# Fitting a nanobody around a phenylalanine in a loop

How can a binder grip a greasy patch bordered by charges? This site, on a helix-turn-helix type 11 domain-containing protein from Chryseobacterium, is a short hydrophobic loop between helices bearing polar and charged groups. A partner has to cover the loop while giving those groups something to pair with.

All structures and binding changes here were computed by a model that judges predicted interfaces, and none was measured.

Target sequence: MQDFIDSTDQKKTRKIILLKQLLTFLKMKRSKELVEKRKDFVNDYVKRNQDKQMKVIVTELTEMLFLSERTIYNIIQE

Starting nanobody: QVQLQESGGGLVQAGGSLRLSCAASGYIPGIFGTGWYRQAPGKEREFVAAIVGEDDTDYADSVKGRFTISRDNAKNTVYLQMNSLKPEDTAVYYCAANKNLPSRTLYWGQGTQVTVSS

Modelled complex:
């Protein structure tokens, strides 16, 4: 009885650990993809709006992306 | 149709603290991000802080380390905890939300006044 109960708990614990590891990996991969999509959007927006002053472009990007001006400028300089 | 109500503004002495709330109501499928902006008299509206998705936050340099944005999804409310307040933080604070990023359309609240006396 003790071994059966312990073995069942070990299987549940192992599944939980594997699920958490998978979710962490998927979260990390999605975060990297989001960062890349963000960079692409910013650079494309700058390219398409070259008739505006850079300060105006950056302000608009903070509203479109909910990012600080510092973060927007950092993306542009990459 | 999303409606935002800010609250928690007021008069506070320098060094003090306030917590602003931005409560969302109405039909809100897919609200993904909430941000705080502020506008002082004679100045342009400026970014303060935002939270996007689960826990992706960003802050203006002028408030980093003093302000903390957080979310309570059960209440559809976003908070801005403002500590170590300075007179230059005096402004009308607006919350804004969107359904998707990137967005060309924001839903804005009406604003709440924060006044920091020296």
């Amino acid at each position: 009885m003790q071994d059966f109960i312990d073995s069942t708990d070990q299987k549940k614990t192992r599944k939980i650990i594997l699920l958490k590891q998978l979710l962490t990996f998927l979260k990390m991969k999605r975060s990297k993809e989001l960062v890349e999509k963000r960079k692409d959007f910013v650079n494309d927006y700058v390219k398409r709006n070259q008739d505006k002053q850079m300060k105006v472009i950056v302000t608009e990007l903070t509203e479109m992306l909910f990012l600080s001006e510092r973060t927007i400028y950092n993306i542009i300089q990459e | 149709q999303v409606q935002l109500q800010e609250s928690g503004g007021g008069l506070v002495q320098a060094g003090g603290s306030l917590r602003l709330s931005c409560a969302a109501s109405g039909y809100i499928p897919g609200i993904f991000g909430t941000g705080w902006y502020r506008q002082a008299p004679g100045k342009e509206r400026e970014f303060v802080a935002a939270i996007v998705g689960e826990d992706d936050t960003d802050y203006a340099d002028s408030v980093k380390g003093r302000f903390t944005i957080s979310r309570d999804n059960a209440k559809n409310t976003v908070y801005l905890q403002m500590n170590s307040l300075k007179p230059e933080d005096t402004a009308v604070y607006y919350c804004a939300a969107n359904k998707n990023l990137p967005s060309r359309t924001l839903y804005w609240g009406q604003g709440t006044q924060v006044t920091v006396s020296s």

Numbering runs sequentially along each chain, without an antibody scheme. At the start, the binder's F47, A50, V52, A96, N98 and L106 gathered around the target's F66. Its R45 and D61 formed salt bridges with the target's E63 and R70, respectively. Each candidate was made from the best design so far, called the parent, and compared with it.

## The surroundings of the target's F66

The first candidate, G35->T + A97->R + N98->Q + L106->G, was expected to be a much weaker binder. In the parent, G35 in CDR1 and A97 in CDR3 had grazed the target's F66, while N98 and L106 lay against it. The candidate had no reliable binding arrangement. Crowding one side of the ring while stripping another may have been responsible.

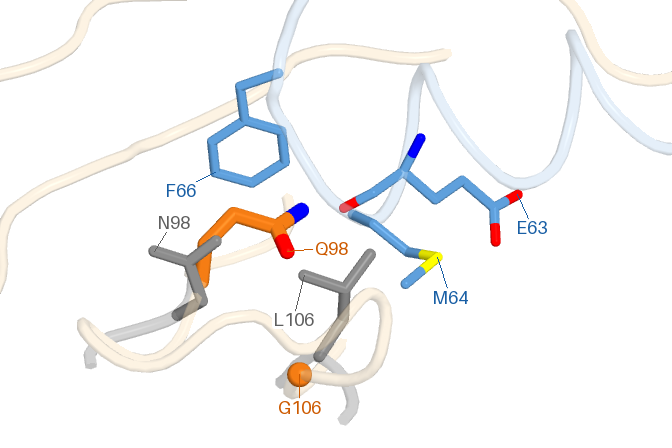
N98->Q and L106->G overlaid on the parent's pose near the target's E63, M64 and F66, with old side chains gray, new ones orange and target residues blue. Each close-up shows one of several predicted models, with close polar atoms joined by dashes; the description keeps to bonds found in a majority of the models.

A50->W + A97->V also gave a far weaker predicted binder. The methyl group of A50, in CDR2, had already reached the target's F66, so a tryptophan may have had nowhere to go. The model could not place this candidate with confidence.

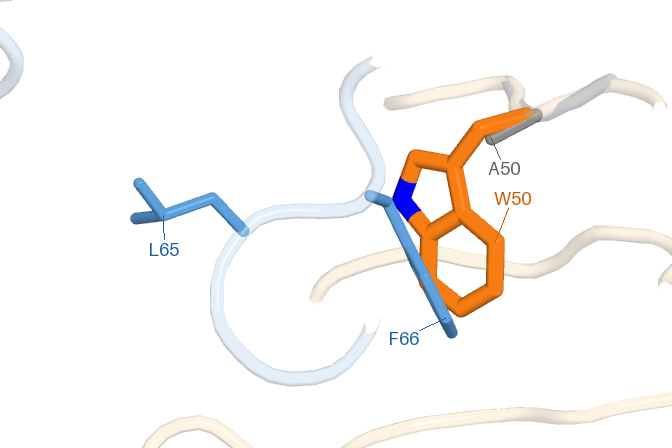
A50->W overlaid on the parent's pose, near the target's L65 and F66.

With G33->K + G35->P, expected binding again fell sharply. Both CDR1 glycines had brushed the target's F66, and no dependable complex emerged without them. Lysine brings charge toward a nonpolar ring, and proline restricts the backbone; either could have hurt.

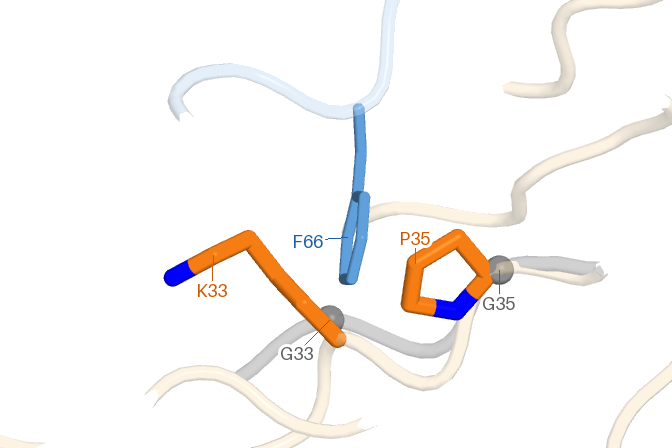
G33->K and G35->P overlaid on the parent's pose, near the target's F66.

G33->N alone was expected to make a stronger binder. Where glycine had only skimmed the target's F66, asparagine rested against it, suggesting room for a modest side chain. The binder's framework W108 also gained contact with the target's E63. This candidate became the parent.

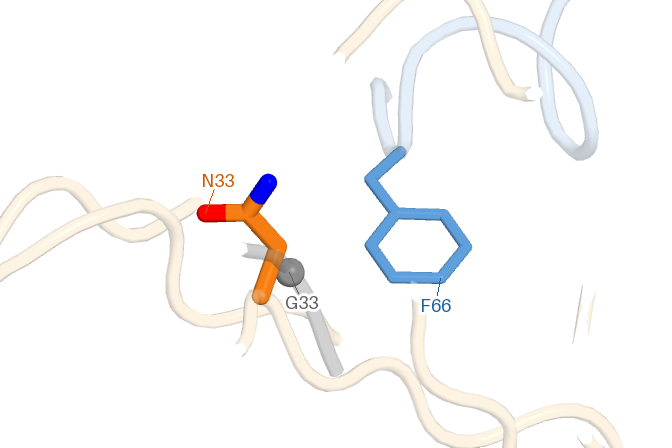
G33->N beside the target's F66.

The next candidate, A50->I + Y59->S + N98->L + L106->V, was predicted to bind much more weakly. A50, N98 and L106 had all bordered the target's F66, and Y59 in CDR2 had lightly touched its S68. No convincing pose remained. Greasy side chains suit a phenyl ring in principle, but these shapes may not have fitted.

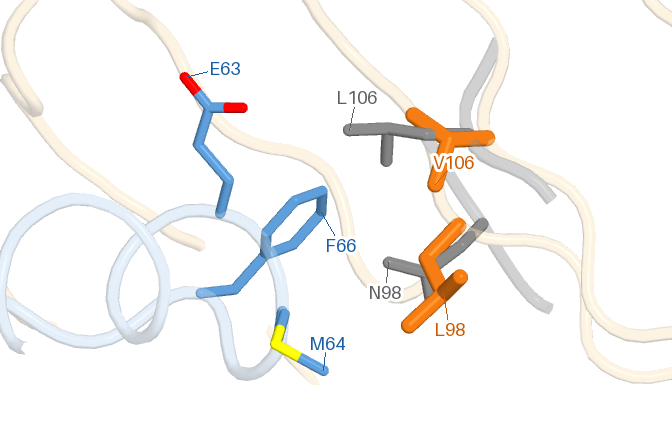
N98->L and L106->V overlaid on the parent's pose, near the target's E63, M64 and F66.

## The target's loop and its backbone

G35->L + V52->H + S103->R + L106->I produced a far weaker expected binder. Three edits lay around the target's F66, while S103 in CDR3 had shared a backbone-to-backbone hydrogen bond with its M64. Arginine could in principle keep such a bond, so added bulk seemed a likelier problem, though the pose was too uncertain to tell.

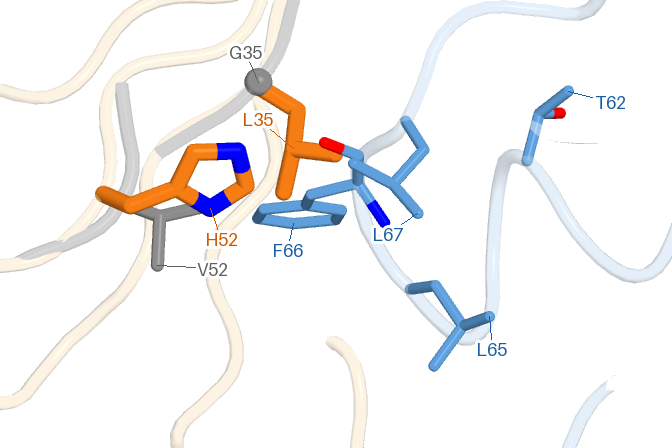
V52->H and G35->L overlaid on the parent's pose, near the target's T62, L65, F66 and L67.

For N98->A + N100->D, both in CDR3, the prediction was a stronger binder. Alanine made less contact with the target's F66 than asparagine had, and position 100 had no lasting contact before or after. Elsewhere, the binder's P102 reached the target's L65, and its S103 gained a hydrogen bond to the backbone of the target's E63. CDR3 may have settled more comfortably, though neither edit could be credited alone. Both were carried forward.

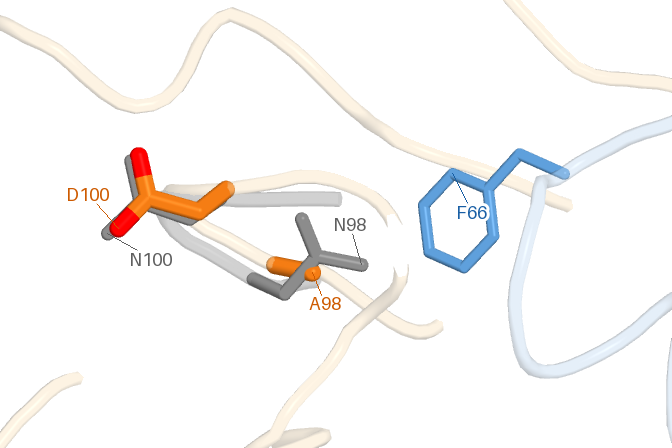
N98->A and N100->D, shown with the target's F66.

G35->Y + A50->V + D58->N + L101->I was expected to bind far more weakly. The parent's D58, in CDR2, had hydrogen-bonded to the target's S68 and T71, and its L101, in CDR3, had covered the target's L65 and F66. Both contacts were edited as bulk was added beside the ring, and the model found no trustworthy fit.

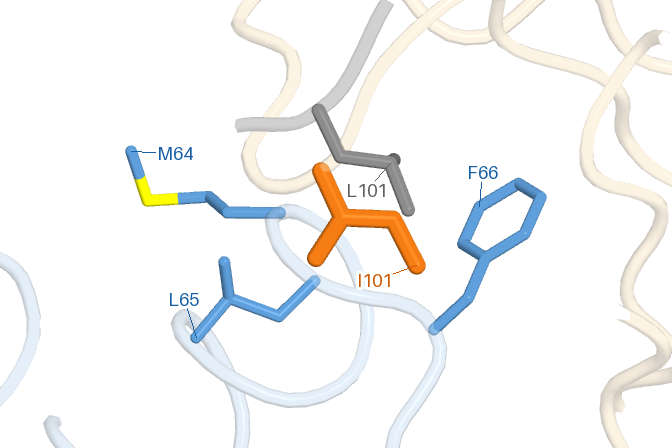
L101->I overlaid on the parent's pose, near the target's M64, L65 and F66.

## CDR3 and the target's F41, M64 and L65

Predicted binding dropped steeply with G35->L + P102->K. The binder's P102 had sat against the target's F41 and L65, a nonpolar surface poorly suited to a flexible, charged lysine. Leucine might also have crowded the target's F66. With no credible pose, the two effects could not be separated.

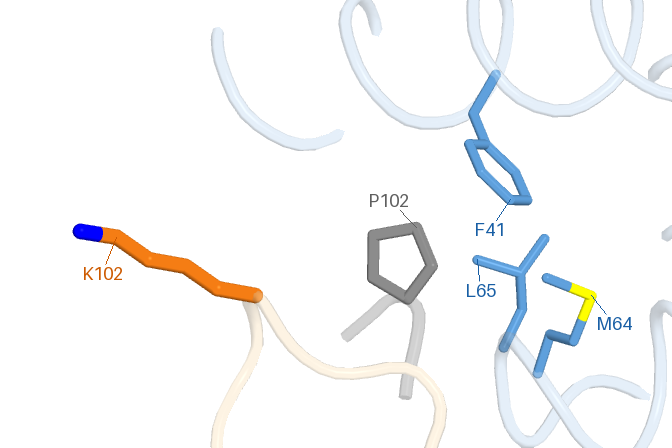
P102->K overlaid on the parent's pose, near the target's F41, M64 and L65.

I28->T + R104->F + T105->S + L106->A yielded a stronger expected binder. The parent's R104 had no stable contact by this point, whereas phenylalanine nestled against the target's F41 and M64, a natural match for an aromatic ring. Positions 28 and 105 stayed clear of the target.

Some contacts were given up. A106 only grazed the target's F66, where leucine had lain against both it and E63. The binder's V52 drew back from that ring, and the recent gains at its P102 and S103 disappeared. The new aromatic contact plausibly outweighed these losses, but it was not tested alone. All four edits passed to the new parent.

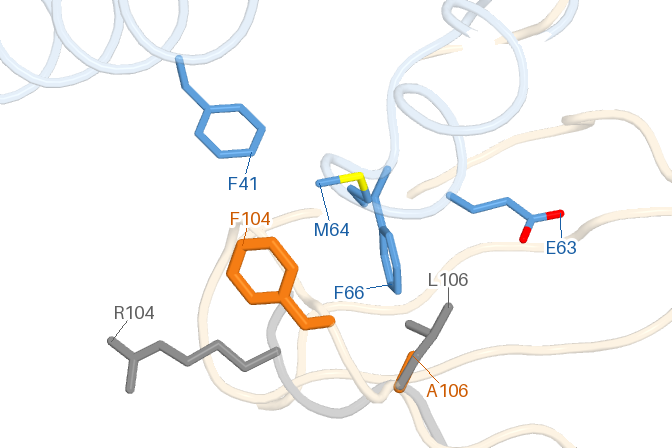
L106->A and R104->F with the target's F41, E63, M64 and F66.

N33->G + T34->M + V52->E + G53->D was expected to be a much weaker binder. It removed the CDR1 asparagine that had leaned on the target's F66 and introduced two acids into CDR2, one close to that ring. Shielding a carboxylate from water is costly, which may help explain why no clear binding mode emerged.

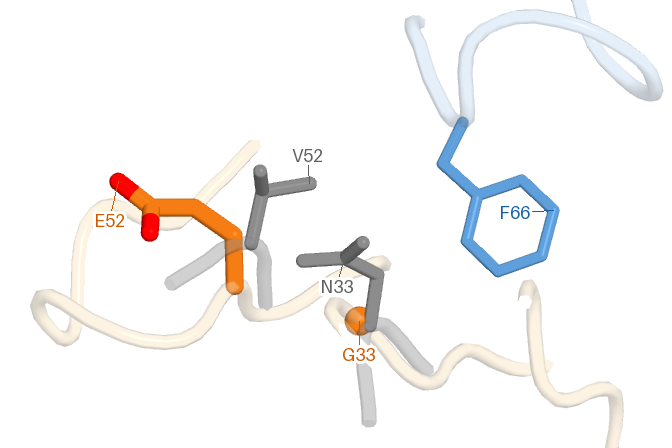
V52->E and N33->G overlaid on the parent's pose, near the target's F66.

A50->V + L101->A likewise came out far weaker in predicted binding. Valine added branching where alanine had already met the target's F66, and shortening L101 probably uncovered the target's L65 and F66. The complex could not be modelled reliably.

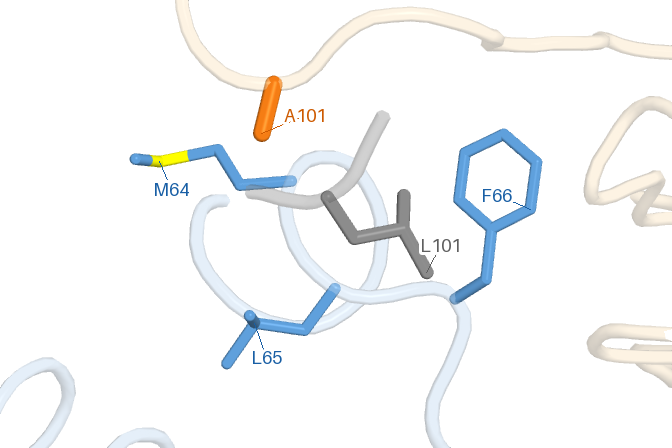
L101->A overlaid on the parent's pose, near the target's M64, L65 and F66.

The candidate with L101->I + P102->L was a much weaker expected binder. It adopted a different pose, in which I101 met the target's L22 and F25 instead of L65 and F66. L102 had no consistent contact, where proline had met the target's F41. Both replacements were hydrophobic, which suggested that shape mattered in this stretch of CDR3.

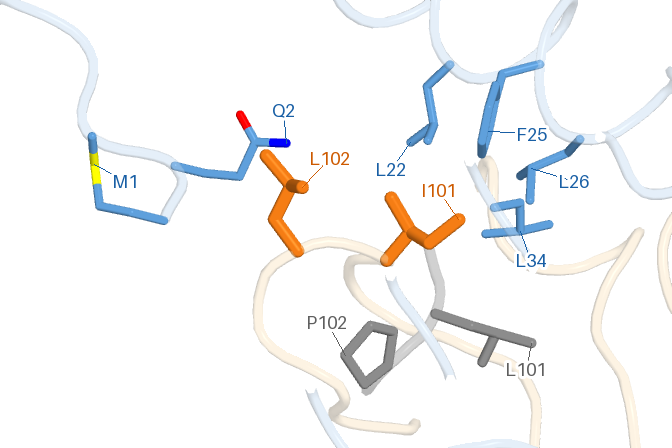
L101->I and P102->L, with the parent overlaid on the new pose, near the target's M1, Q2, L22, F25, L26 and L34.

## The polar edge and the nonpolar center

With T34->L + D58->N + L101->A + F104->E, the model expected much weaker binding. The pose shifted. N58 kept the hydrogen bond to the backbone of the target's S68 and leaned on its L67, but lost aspartate's bonds to the S68 and T71 side chains. A101 and E104 only skimmed the nonpolar surface that leucine and phenylalanine had covered, while position 34 still just grazed the target's F66. Polar and hydrophobic losses probably added up.

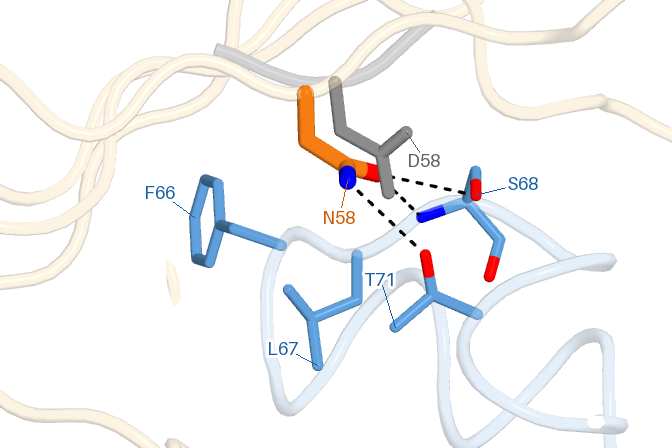
D58->N with the target's F66, L67, S68 and T71.

N33->F + G35->R + Y59->H + A96->K was also predicted to be a far weaker binder. The binder's G35 and A96 had been small, uncharged neighbors of the target's F66, and its N33 had rested on the ring. Two long cations and another aromatic group probably overfilled that space, although no firm pose was available to show it.

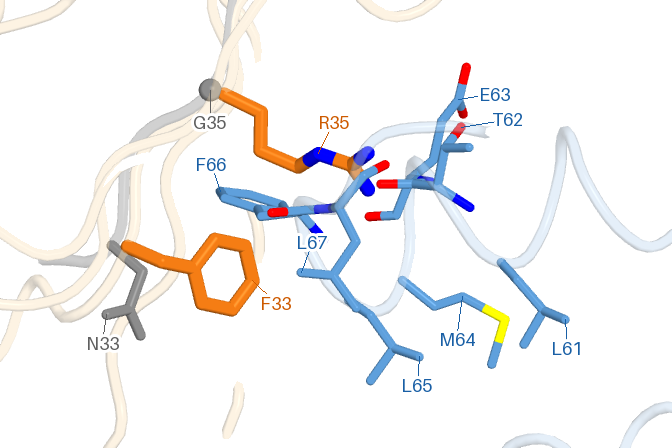
G35->R and N33->F overlaid on the parent's pose, near the target's L61 through L67.

## Binder positions 102 and 104

On its own, P102->Q made a much weaker expected binder. Proline had contacted the target's F41, and with glutamine the model no longer docked the nanobody convincingly. Proline's compact, rigid ring may both fit that surface and hold CDR3 in shape, a pairing that lysine and leucine also lacked.

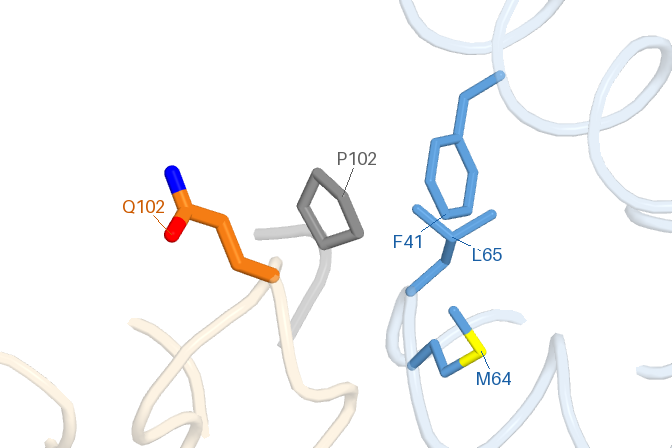
P102->Q overlaid on the parent's pose, near the target's F41, M64 and L65.

P102->W + F104->Y lowered predicted binding greatly. Both original residues had met the target's F41, and the candidate had no secure pose. Losing proline could have been enough, so this said little about tyrosine's added hydroxyl.

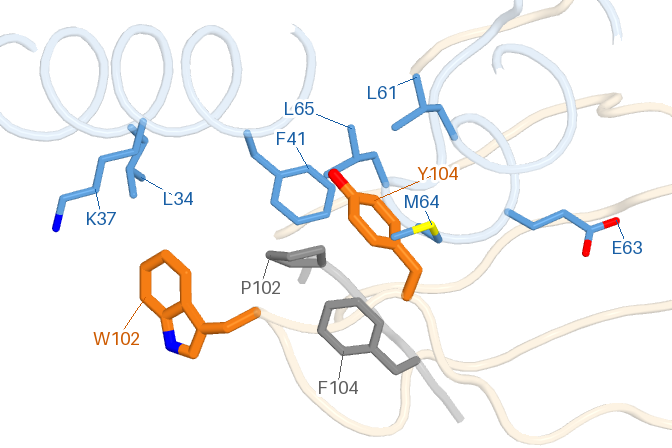
P102->W and F104->Y overlaid on the parent's pose, near the target's L34, K37, F41, L61, E63, M64 and L65.

G35->T + F104->M was expected to be a far weaker binder. Methionine replaced the flat ring that had covered the target's F41 and M64, while threonine added a branched side chain near its F66. The placement was again unreliable, and either edit could have been responsible.

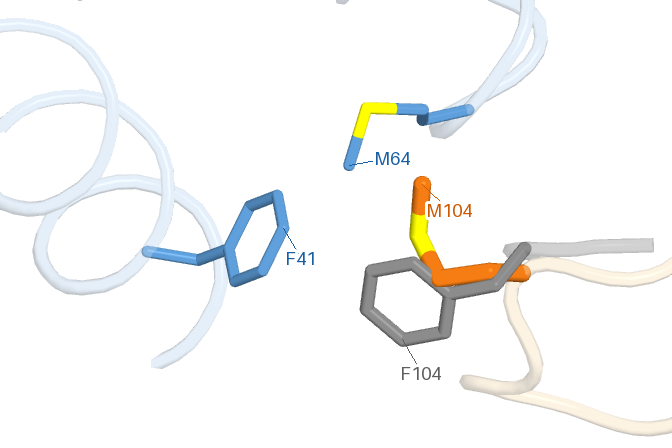
F104->M overlaid on the parent's pose, near the target's F41 and M64.

## What this target wants

The best design combined I28->T + G33->N + N98->A + N100->D + R104->F + T105->S + L106->A. It was expected to be a much stronger binder than the starting nanobody, with a confidently modelled interface.

Final nanobody: QVQLQESGGGLVQAGGSLRLSCAASGYTPGIFNTGWYRQAPGKEREFVAAIVGEDDTDYADSVKGRFTISRDNAKNTVYLQMNSLKPEDTAVYYCAAAKDLPSFSAYWGQGTQVTVSS

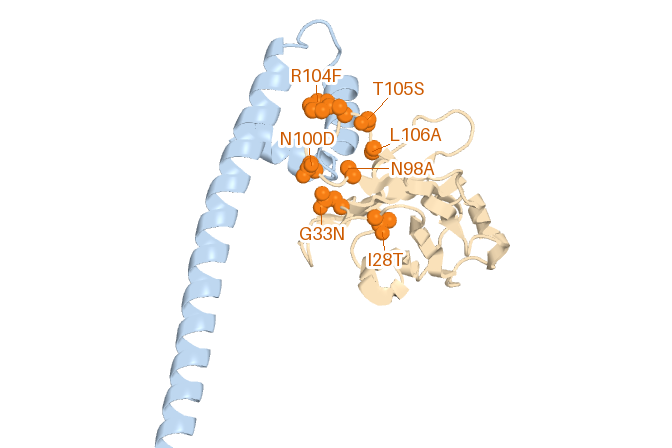
The whole final complex, with the target pale blue, the binder pale orange and side chains that differ from the start as orange spheres.

The predictions favored a snug, uncharged lining around the target's F66, supplied by the binder's N33, F47, A50 and L101. They favored keeping glycine at binder position 35 and alanine at 50. Every candidate that enlarged either was expected to bind much more weakly, although those edits always came with others.

Toward the target's F41, M64 and L65, the preferred CDR3 offered leucine at 101, proline at 102 and phenylalanine at 104, with S103 bonding backbone to backbone. The evidence for proline was the most direct, since it was replaced in isolation.

At the polar rim, the best design kept D58 for the target's S68 and T71. Its framework Y37, R45 and D61 paired with the target's T62 backbone, E63 and R70, respectively, though these three were never varied. Overall, the predictions favored keeping charges at this rim, and avoiding large or charged additions beside the target's F66 and any replacement of the binder's P102.